Substitutions in a minibinder directed at a Pelagomonadales START domain-containing protein

The target is a START domain-containing protein from Pelagomonadales.

Target sequence: MASQTHISPLLFLAAIATAAAKLTPEWRVVSAAKGVTTRARIDATSQLCAVHGEAVVEASVAELMSVFGDLDQHGHWDATLVDAREWTGADGGTYVYQRFKQPWPVRDRELVLRRREWRRNQTVSVHFESVDEGTPVAPGAVRTLAHTVWWNFTAVSETETLISHYSCVDPGGAIPAWARDLAVQRWCQSQILALVDTARRLGLRPVPAFASWGAPRAVELLRADPPPQPRVTPASAPFQFEPR

Starting binder sequence: MKLSKKQREFYEILLDLESLFFQMFKNMGADEDDVDFVFDNIKKDLEKMGVPFSEKKLKEVKEKLKKALKEGKIYEFFYGEGGWEDLALSIFS

This is the structural model for those sequences.
Amino acid sequence: MASQTHISPLLFLAAIATAAAKLTPEWRVVSAAKGVTTRARIDATSQLCAVHGEAVVEASVAELMSVFGDLDQHGHWDATLVDAREWTGADGGTYVYQRFKQPWPVRDRELVLRRREWRRNQTVSVHFESVDEGTPVAPGAVRTLAHTVWWNFTAVSETETLISHYSCVDPGGAIPAWARDLAVQRWCQSQILALVDTARRLGLRPVPAFASWGAPRAVELLRADPPPQPRVTPASAPFQFEPR
Amino acid sequence: MKLSKKQREFYEILLDLESLFFQMFKNMGADEDDVDFVFDNIKKDLEKMGVPFSEKKLKEVKEKLKKALKEGKIYEFFYGEGGWEDLALSIFS
């Protein structure tokens, strides 16, 4: 008889979207639209919005990595990306430069990131962290800081992947915290959706290094342990709907 | 039109938000609930900082953004004739 009192998925989604306006130090679901569950909180140390997005998608890890892990393909799922470079630094680490086009008269945005990758327990993990590596700001661009971003791709089956995305990002500029926080939440969701849509649209050949589900080739990091990933636990008590 | 010092300072914040809001509503899937959230917080900040403004004009700008969102005319709302720069200024009339 327990099933006769459950809340419909549609009403639950509406309640979550309304509640997204208030953040606390505890993780809360702020969206579940379009198959992406998004959680957010205020990080106590940085006072920035930390966001987690999660989706099970009908694409293999190899298919997703054909778009995500190939720098030449990245411009297909983020049309604003106009320059991207990857190099090995003097410390042996992998570094990524990205420049994003903005509509006139807004100046382009650019990032310099340290990229780390590894595989554990049927998961390919990618970590991006902003660095002051000494790369000069390109003419006509603004250097934007990204504090940390995680991507995890866990093979659920030969054709399905659990995507987990974490970000805690300062986009820079003198803008109100509430506007920054909203933008980061929307960016997290949009990145997951765009990656999946592009992988489906382009129909690229799966990357051979990830061809078998759950067994992508490990990416060796130079003896460094990965930074700890934030723990994001499922909400054990859903956020209560508050009328507008 | 002449703005007080507080109005000028807040207007500059609104101009700084132009590209962020454009990206959110054009490319990041922001919806009408996000329009409500944005304008509620603009109002809260205006009140908190003691900045004189027109609630009527603020509401008019909010409703214009909702209409632009429904019609897929986000670029025109921000960068077209009578766009964000003029609309944001109008709330101080």

All structures here are computed, and every verdict on binding comes from assessing the modelled interface rather than from measurement.

The first candidate changes F to W at position 21 in binder helix 1, where the phenylalanine rests against target W178. It is predicted to bind far worse than the starting design, which remains the baseline. No reliable placement on the target emerges, suggesting that the larger indole does not fit beside W178.

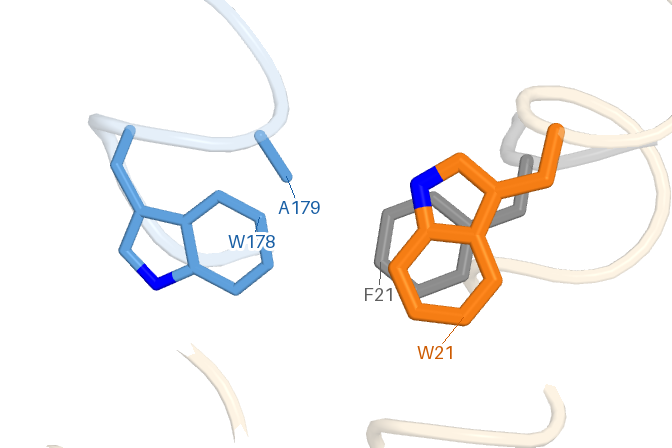
F to W at position 21 beside target W178 and A179, with the old side chain gray, the new one orange and target residues blue. Here and below, any dashes link polar atoms that lie close in one sampled model; some don't hold up in repeat predictions, and the text doesn't count them.

The next candidate combines L to F at position 20 with N to V at position 41. Binder L20 lies on target A179 and A183, and binder N41 touches target W178. Predicted binding is far worse, and the complex is poorly defined. A rigid ring may crowd the close approach that the alanines allow, although the valine could also be responsible.

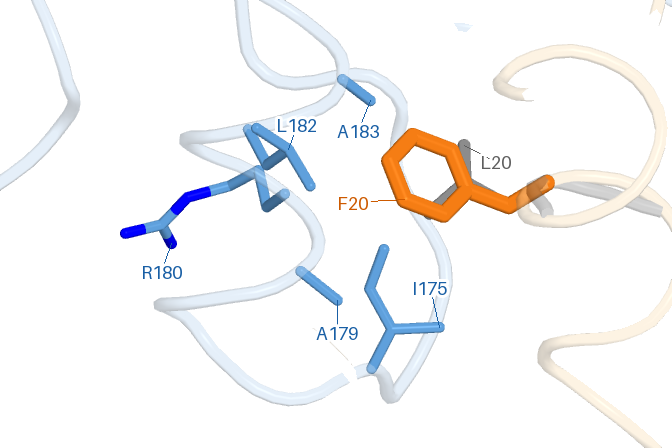
L to F at position 20, overlaid on the baseline pose, with target A179, L182 and A183.

Binder F21 and I42 both contact target W178, and one candidate changes F to Y at position 21 and I to V at position 42. This design is predicted to bind far worse and finds no dependable orientation. Burying a hydroxyl or removing a methyl group could each weaken the nonpolar packing around the tryptophan.

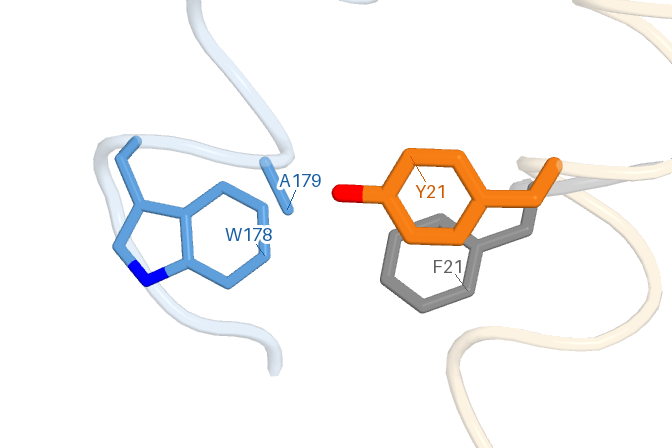
F to Y at position 21, with target W178 and A179.

Within helix 1, L to V at position 17 accompanies L to K at position 20. The first leucine covers target I175 and P176, the second target A179 and A183. The pair is predicted to bind far worse, leaving the binder's position uncertain. Valine may fall short of its partners, while lysine would bring a charge onto a nonpolar surface.

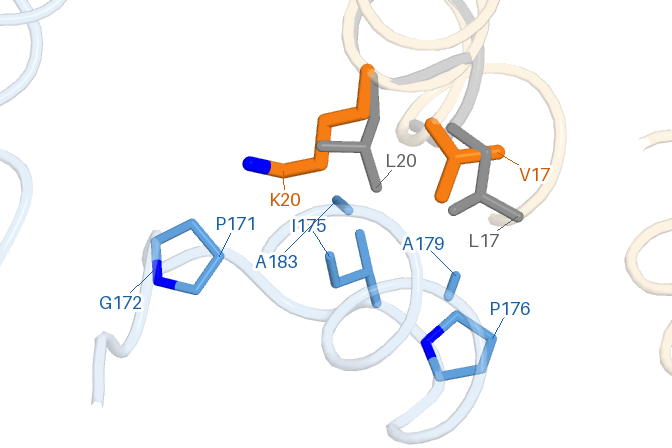
L to V at position 17 and L to K at position 20, overlaid on the baseline pose, with target I175, P176, A179 and A183.

In the loop after helix 1, M to W at position 28 replaces a methionine that leans on target R186 and W187. The candidate is predicted to bind better and becomes the baseline. Binder W28 keeps those partners and also reaches target A183 and S190, so its broad ring probably covers more of this target helix than the narrow methionine can.

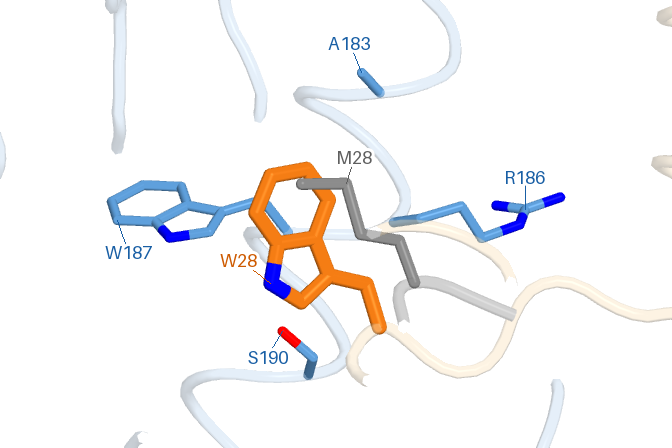
M to W at position 28, with target A183, R186, W187 and S190.

On this background, D to Y at position 34 is paired with D to I at position 45. Binder D34 touches target L182 and forms a salt bridge with target R186, while binder D45 hydrogen-bonds to target W178. The result is predicted to bind far worse, with no convincing complex. Tyrosine lacks the negative charge and an isoleucine side chain cannot hydrogen-bond, so either loss could contribute.

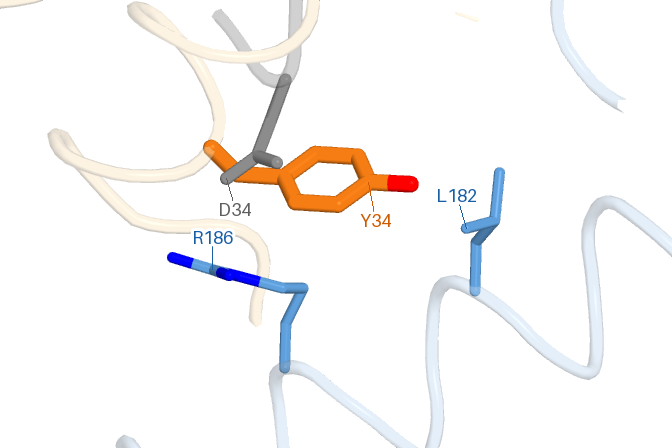
D to Y at position 34, with target L182 and R186.

Another candidate makes M to I at position 24 and D to E at position 34. The methionine sits on target L182 and A183, and the aspartate meets target L182 and R186. It is predicted to bind worse than the baseline. Binder I24 keeps the same partners, and binder E34 retains the salt bridge but leaves L182. That loss, or a poorer fit of the branched isoleucine, may explain the decline.

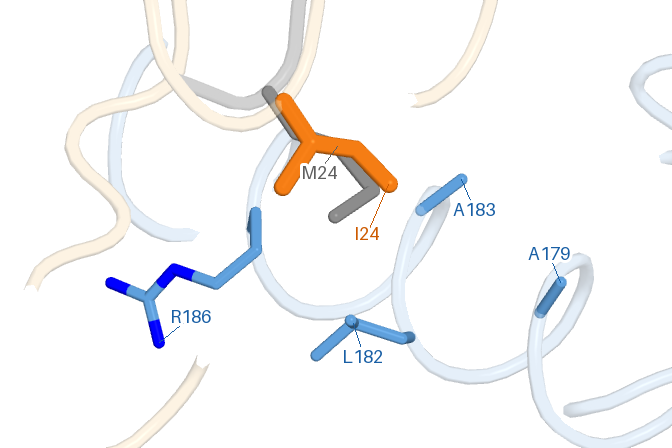
M to I at position 24, with target A179, L182, A183 and R186.

S to E at position 19 comes with I to L at position 42, replacing residues that contact target V106 and W178, respectively. This candidate is predicted to bind better, and both substitutions enter the baseline. Binder E19 stays on V106 and adds a salt bridge to target R109, while binder L42 still meets W178. Binder Y79 leaves target P103 and lies on target P105 and V106. The new charge pair is a plausible source of the gain, but its effect is not separated from that of the leucine.

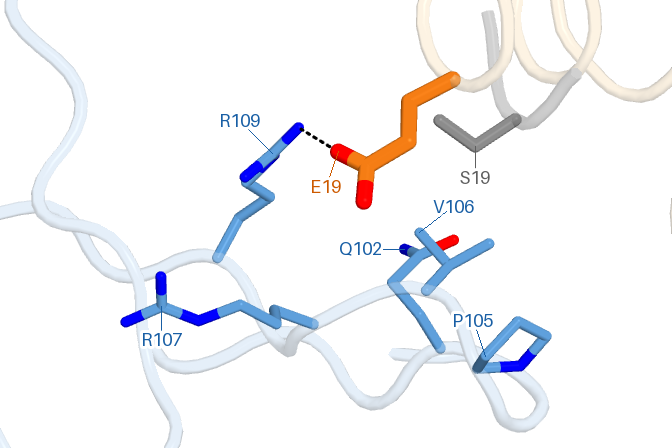
S to E at position 19, with target V106, R107 and R109.

Binder F22 lies against target P103 and V106, and binder D45 bonds to target W178. With F to M at position 22 and D to T at position 45, the design is predicted to bind far worse. The threonine keeps the hydrogen bond, but the methionine makes no lasting contact and the binder shifts. Binder Y75 loses its hydrogen bond to the backbone of target W104, and binder Y79 leaves target P105 and V106. The phenyl ring may help seat the binder against this target loop.

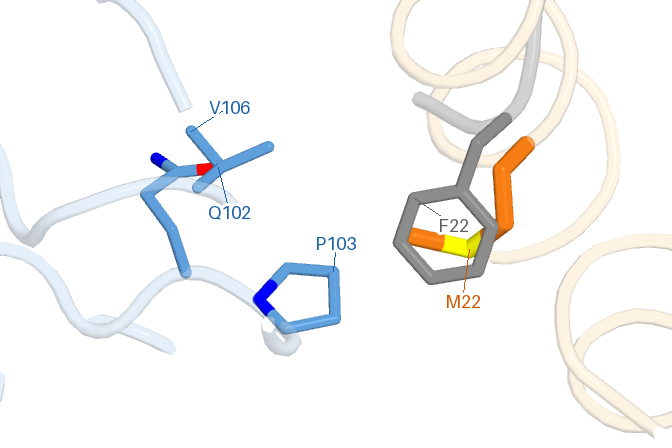
F to M at position 22, with target Q102, P103 and V106.

Q to N at position 23 shortens an amide side chain that hydrogen-bonds to target Q102. Predicted binding is about the same, and the baseline keeps glutamine. Asparagine bonds to the same partner, suggesting that the site accepts either length.

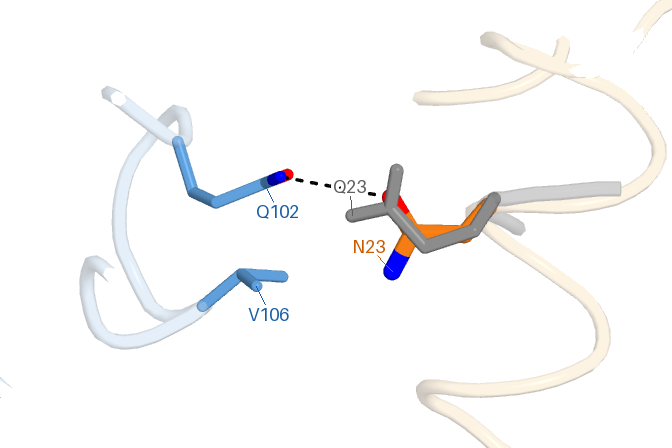
Q to N at position 23, with target Q102 and V106.

The next candidate carries F to W at position 22 and L to E at position 42, where the baseline touches target P103 and V106, and target W178, respectively. It is predicted to bind far worse. Neither new residue holds a contact, the binder moves, and its E19 and Q23 lose their respective contacts with target V106 and Q102. The indole may be too bulky, and a carboxylate is probably a poor replacement for leucine against W178.

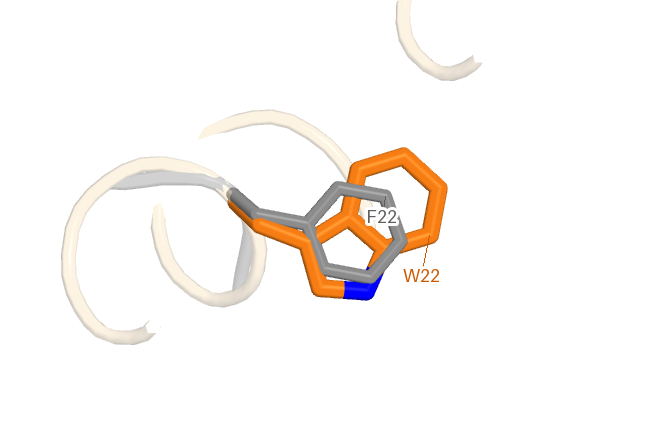
F to W at position 22, with the baseline binder overlaid on the new pose and no target residue near enough to draw.

V to L at position 38 is combined with Y to N at position 75. The valine touches target W178, while the tyrosine, in helix 4, rests on target P103 and W104 and bonds to the latter's backbone. Binding is predicted to be far worse, and the binder cannot be placed reliably. Leucine may crowd W178, or asparagine may be too short to reach the target loop.

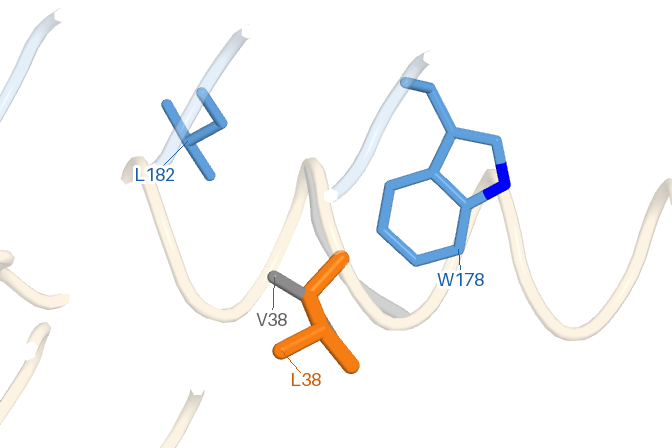
V to L at position 38, overlaid on the baseline pose, with target W178 and L182.

M to Y at position 24 and W to I at position 28 alter residues that together cover target L182, A183, R186 and W187. The candidate is predicted to bind far worse, without a well-defined complex. Isoleucine presumably gives up the coverage of the tryptophan, and tyrosine may not fit where the flexible methionine does.

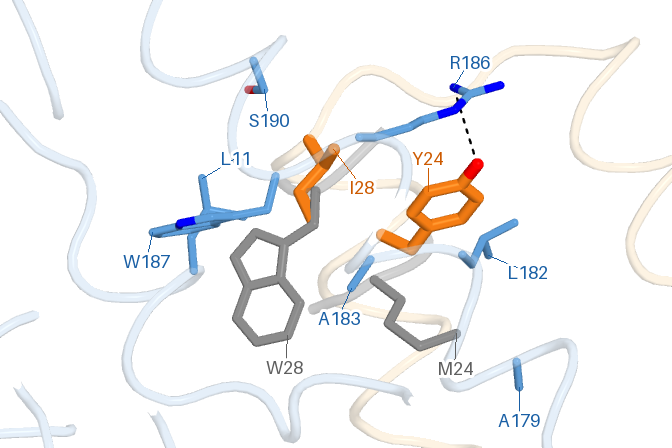
M to Y at position 24 and W to I at position 28, with target L182, A183, R186 and W187.

Binder A30, in the loop, only grazes target R186, while binder L42 sits against target W178. Changing A to K at position 30 and L to H at position 42 gives a design predicted to bind far worse. Its orientation is unresolved. Lysine could repel the arginine, and the more polar histidine could disturb packing around the tryptophan.

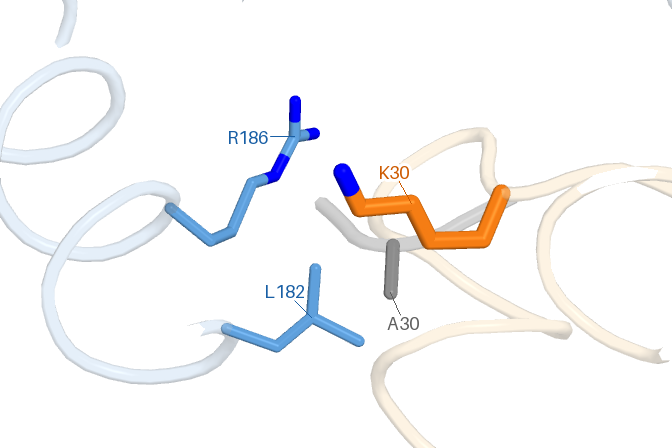
A to K at position 30, with target L182 and R186.

K to L at position 43 affects a helix 2 residue with no consistent target partner. The candidate is predicted to bind about as well as the baseline and is not adopted. Leucine also stays clear of the target, which probably explains the lack of effect.

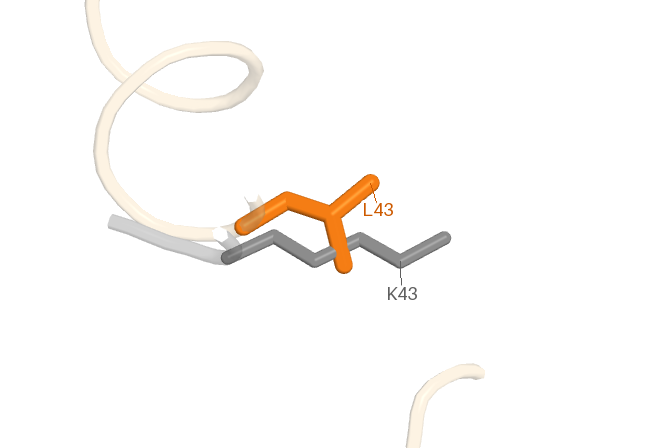
K to L at position 43, with no target residue near enough to draw.

In helix 3, K to N at position 59 replaces another lysine outside the interface. Predicted binding is essentially unchanged, and the baseline stands. Asparagine gains no contact, so this charge seems to matter little to the interaction.

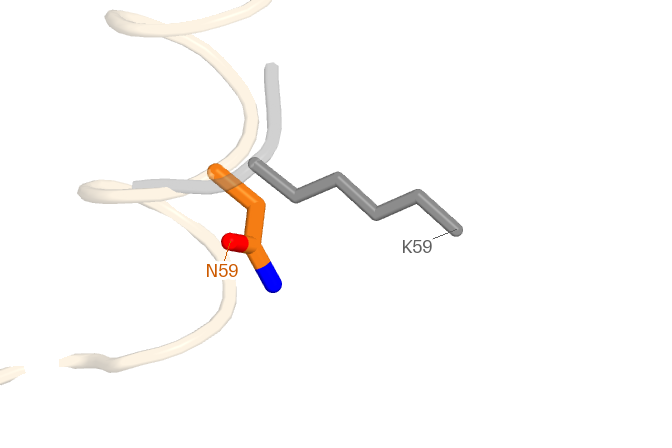
K to N at position 59, with no target residue close enough to appear.

A to V at position 30 is joined by D to S at position 45. The alanine brushes target R186, and the aspartate hydrogen-bonds to target W178. This combination is predicted to bind far worse and yields no trustworthy arrangement. Valine may crowd the binder loop, or serine may be a poorer partner for the indole nitrogen.

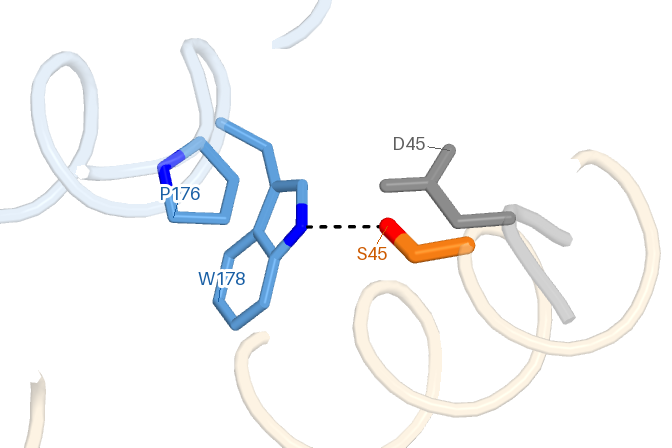
D to S at position 45, with target P176 and W178.

Y to M at position 79 replaces a helix 4 ring lying on target P105 and V106. The candidate is predicted to bind worse, so tyrosine stays. Methionine contacts target P103 instead, and binder Y75 loses its bond to the backbone of target W104. The ring may therefore both cover the loop and help align the neighbouring tyrosine.

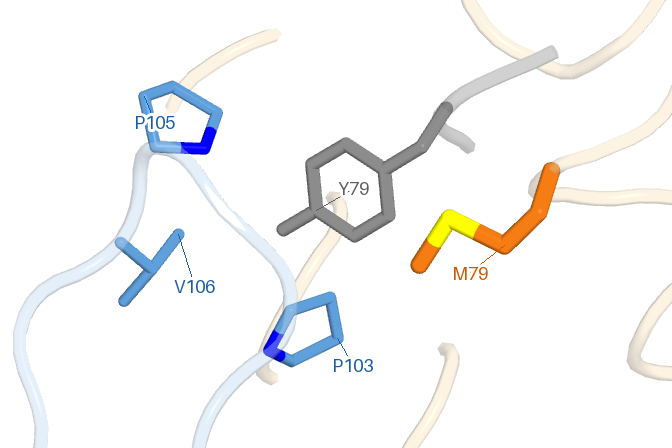
Y to M at position 79, with target P103, P105 and V106.

The best design overall carries S to E at position 19, M to W at position 28 and I to L at position 42. It is predicted to bind far better than the starting design, and its interface is modelled with confidence.

Final binder sequence: MKLSKKQREFYEILLDLEELFFQMFKNWGADEDDVDFVFDNLKKDLEKMGVPFSEKKLKEVKEKLKKALKEGKIYEFFYGEGGWEDLALSIFS

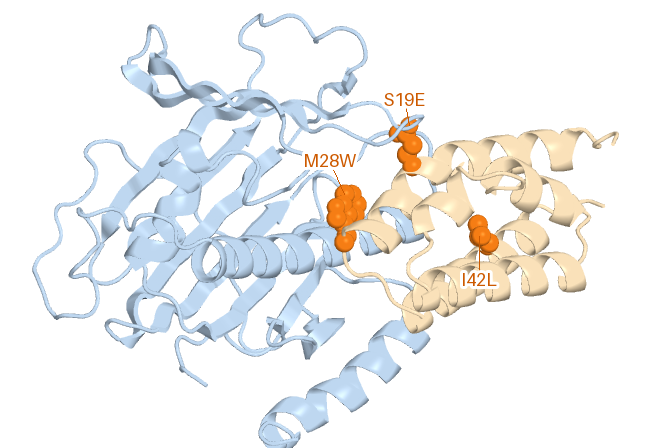
The whole final complex, with the target pale blue, the binder pale orange and side chains that differ from the start as orange spheres.

The predictions favor a binder that surrounds target W178 with closely fitted side chains: nonpolar F21, V38 and L42, together with N41 and a hydrogen bond from D45. Binder I13 and L17 cover target I175 and P176, and binder L20, M24 and F37 extend the nonpolar surface over target A179, L182 and A183. Around target R186 and W187, the models favor a broad aromatic at binder position 28, the only gain traced to a single substitution, with binder D34 pairing with the arginine. The target loop from Q102 to V106 is met by aromatic rings at binder positions 22, 75 and 79 and an amide of either length at 23, while an acidic residue at 19 reaches target R109.

The predictions disfavor tryptophan at binder position 21 and methionine at 79. Paired substitutions, whose effects cannot be separated, also argue against added bulk at 20, 22, 24, 30 and 38, charged or polar residues at 20 and 42, and replacing the aspartates at 34 and 45. The substitutions outside the interface, at 43 and 59, offer no predicted benefit.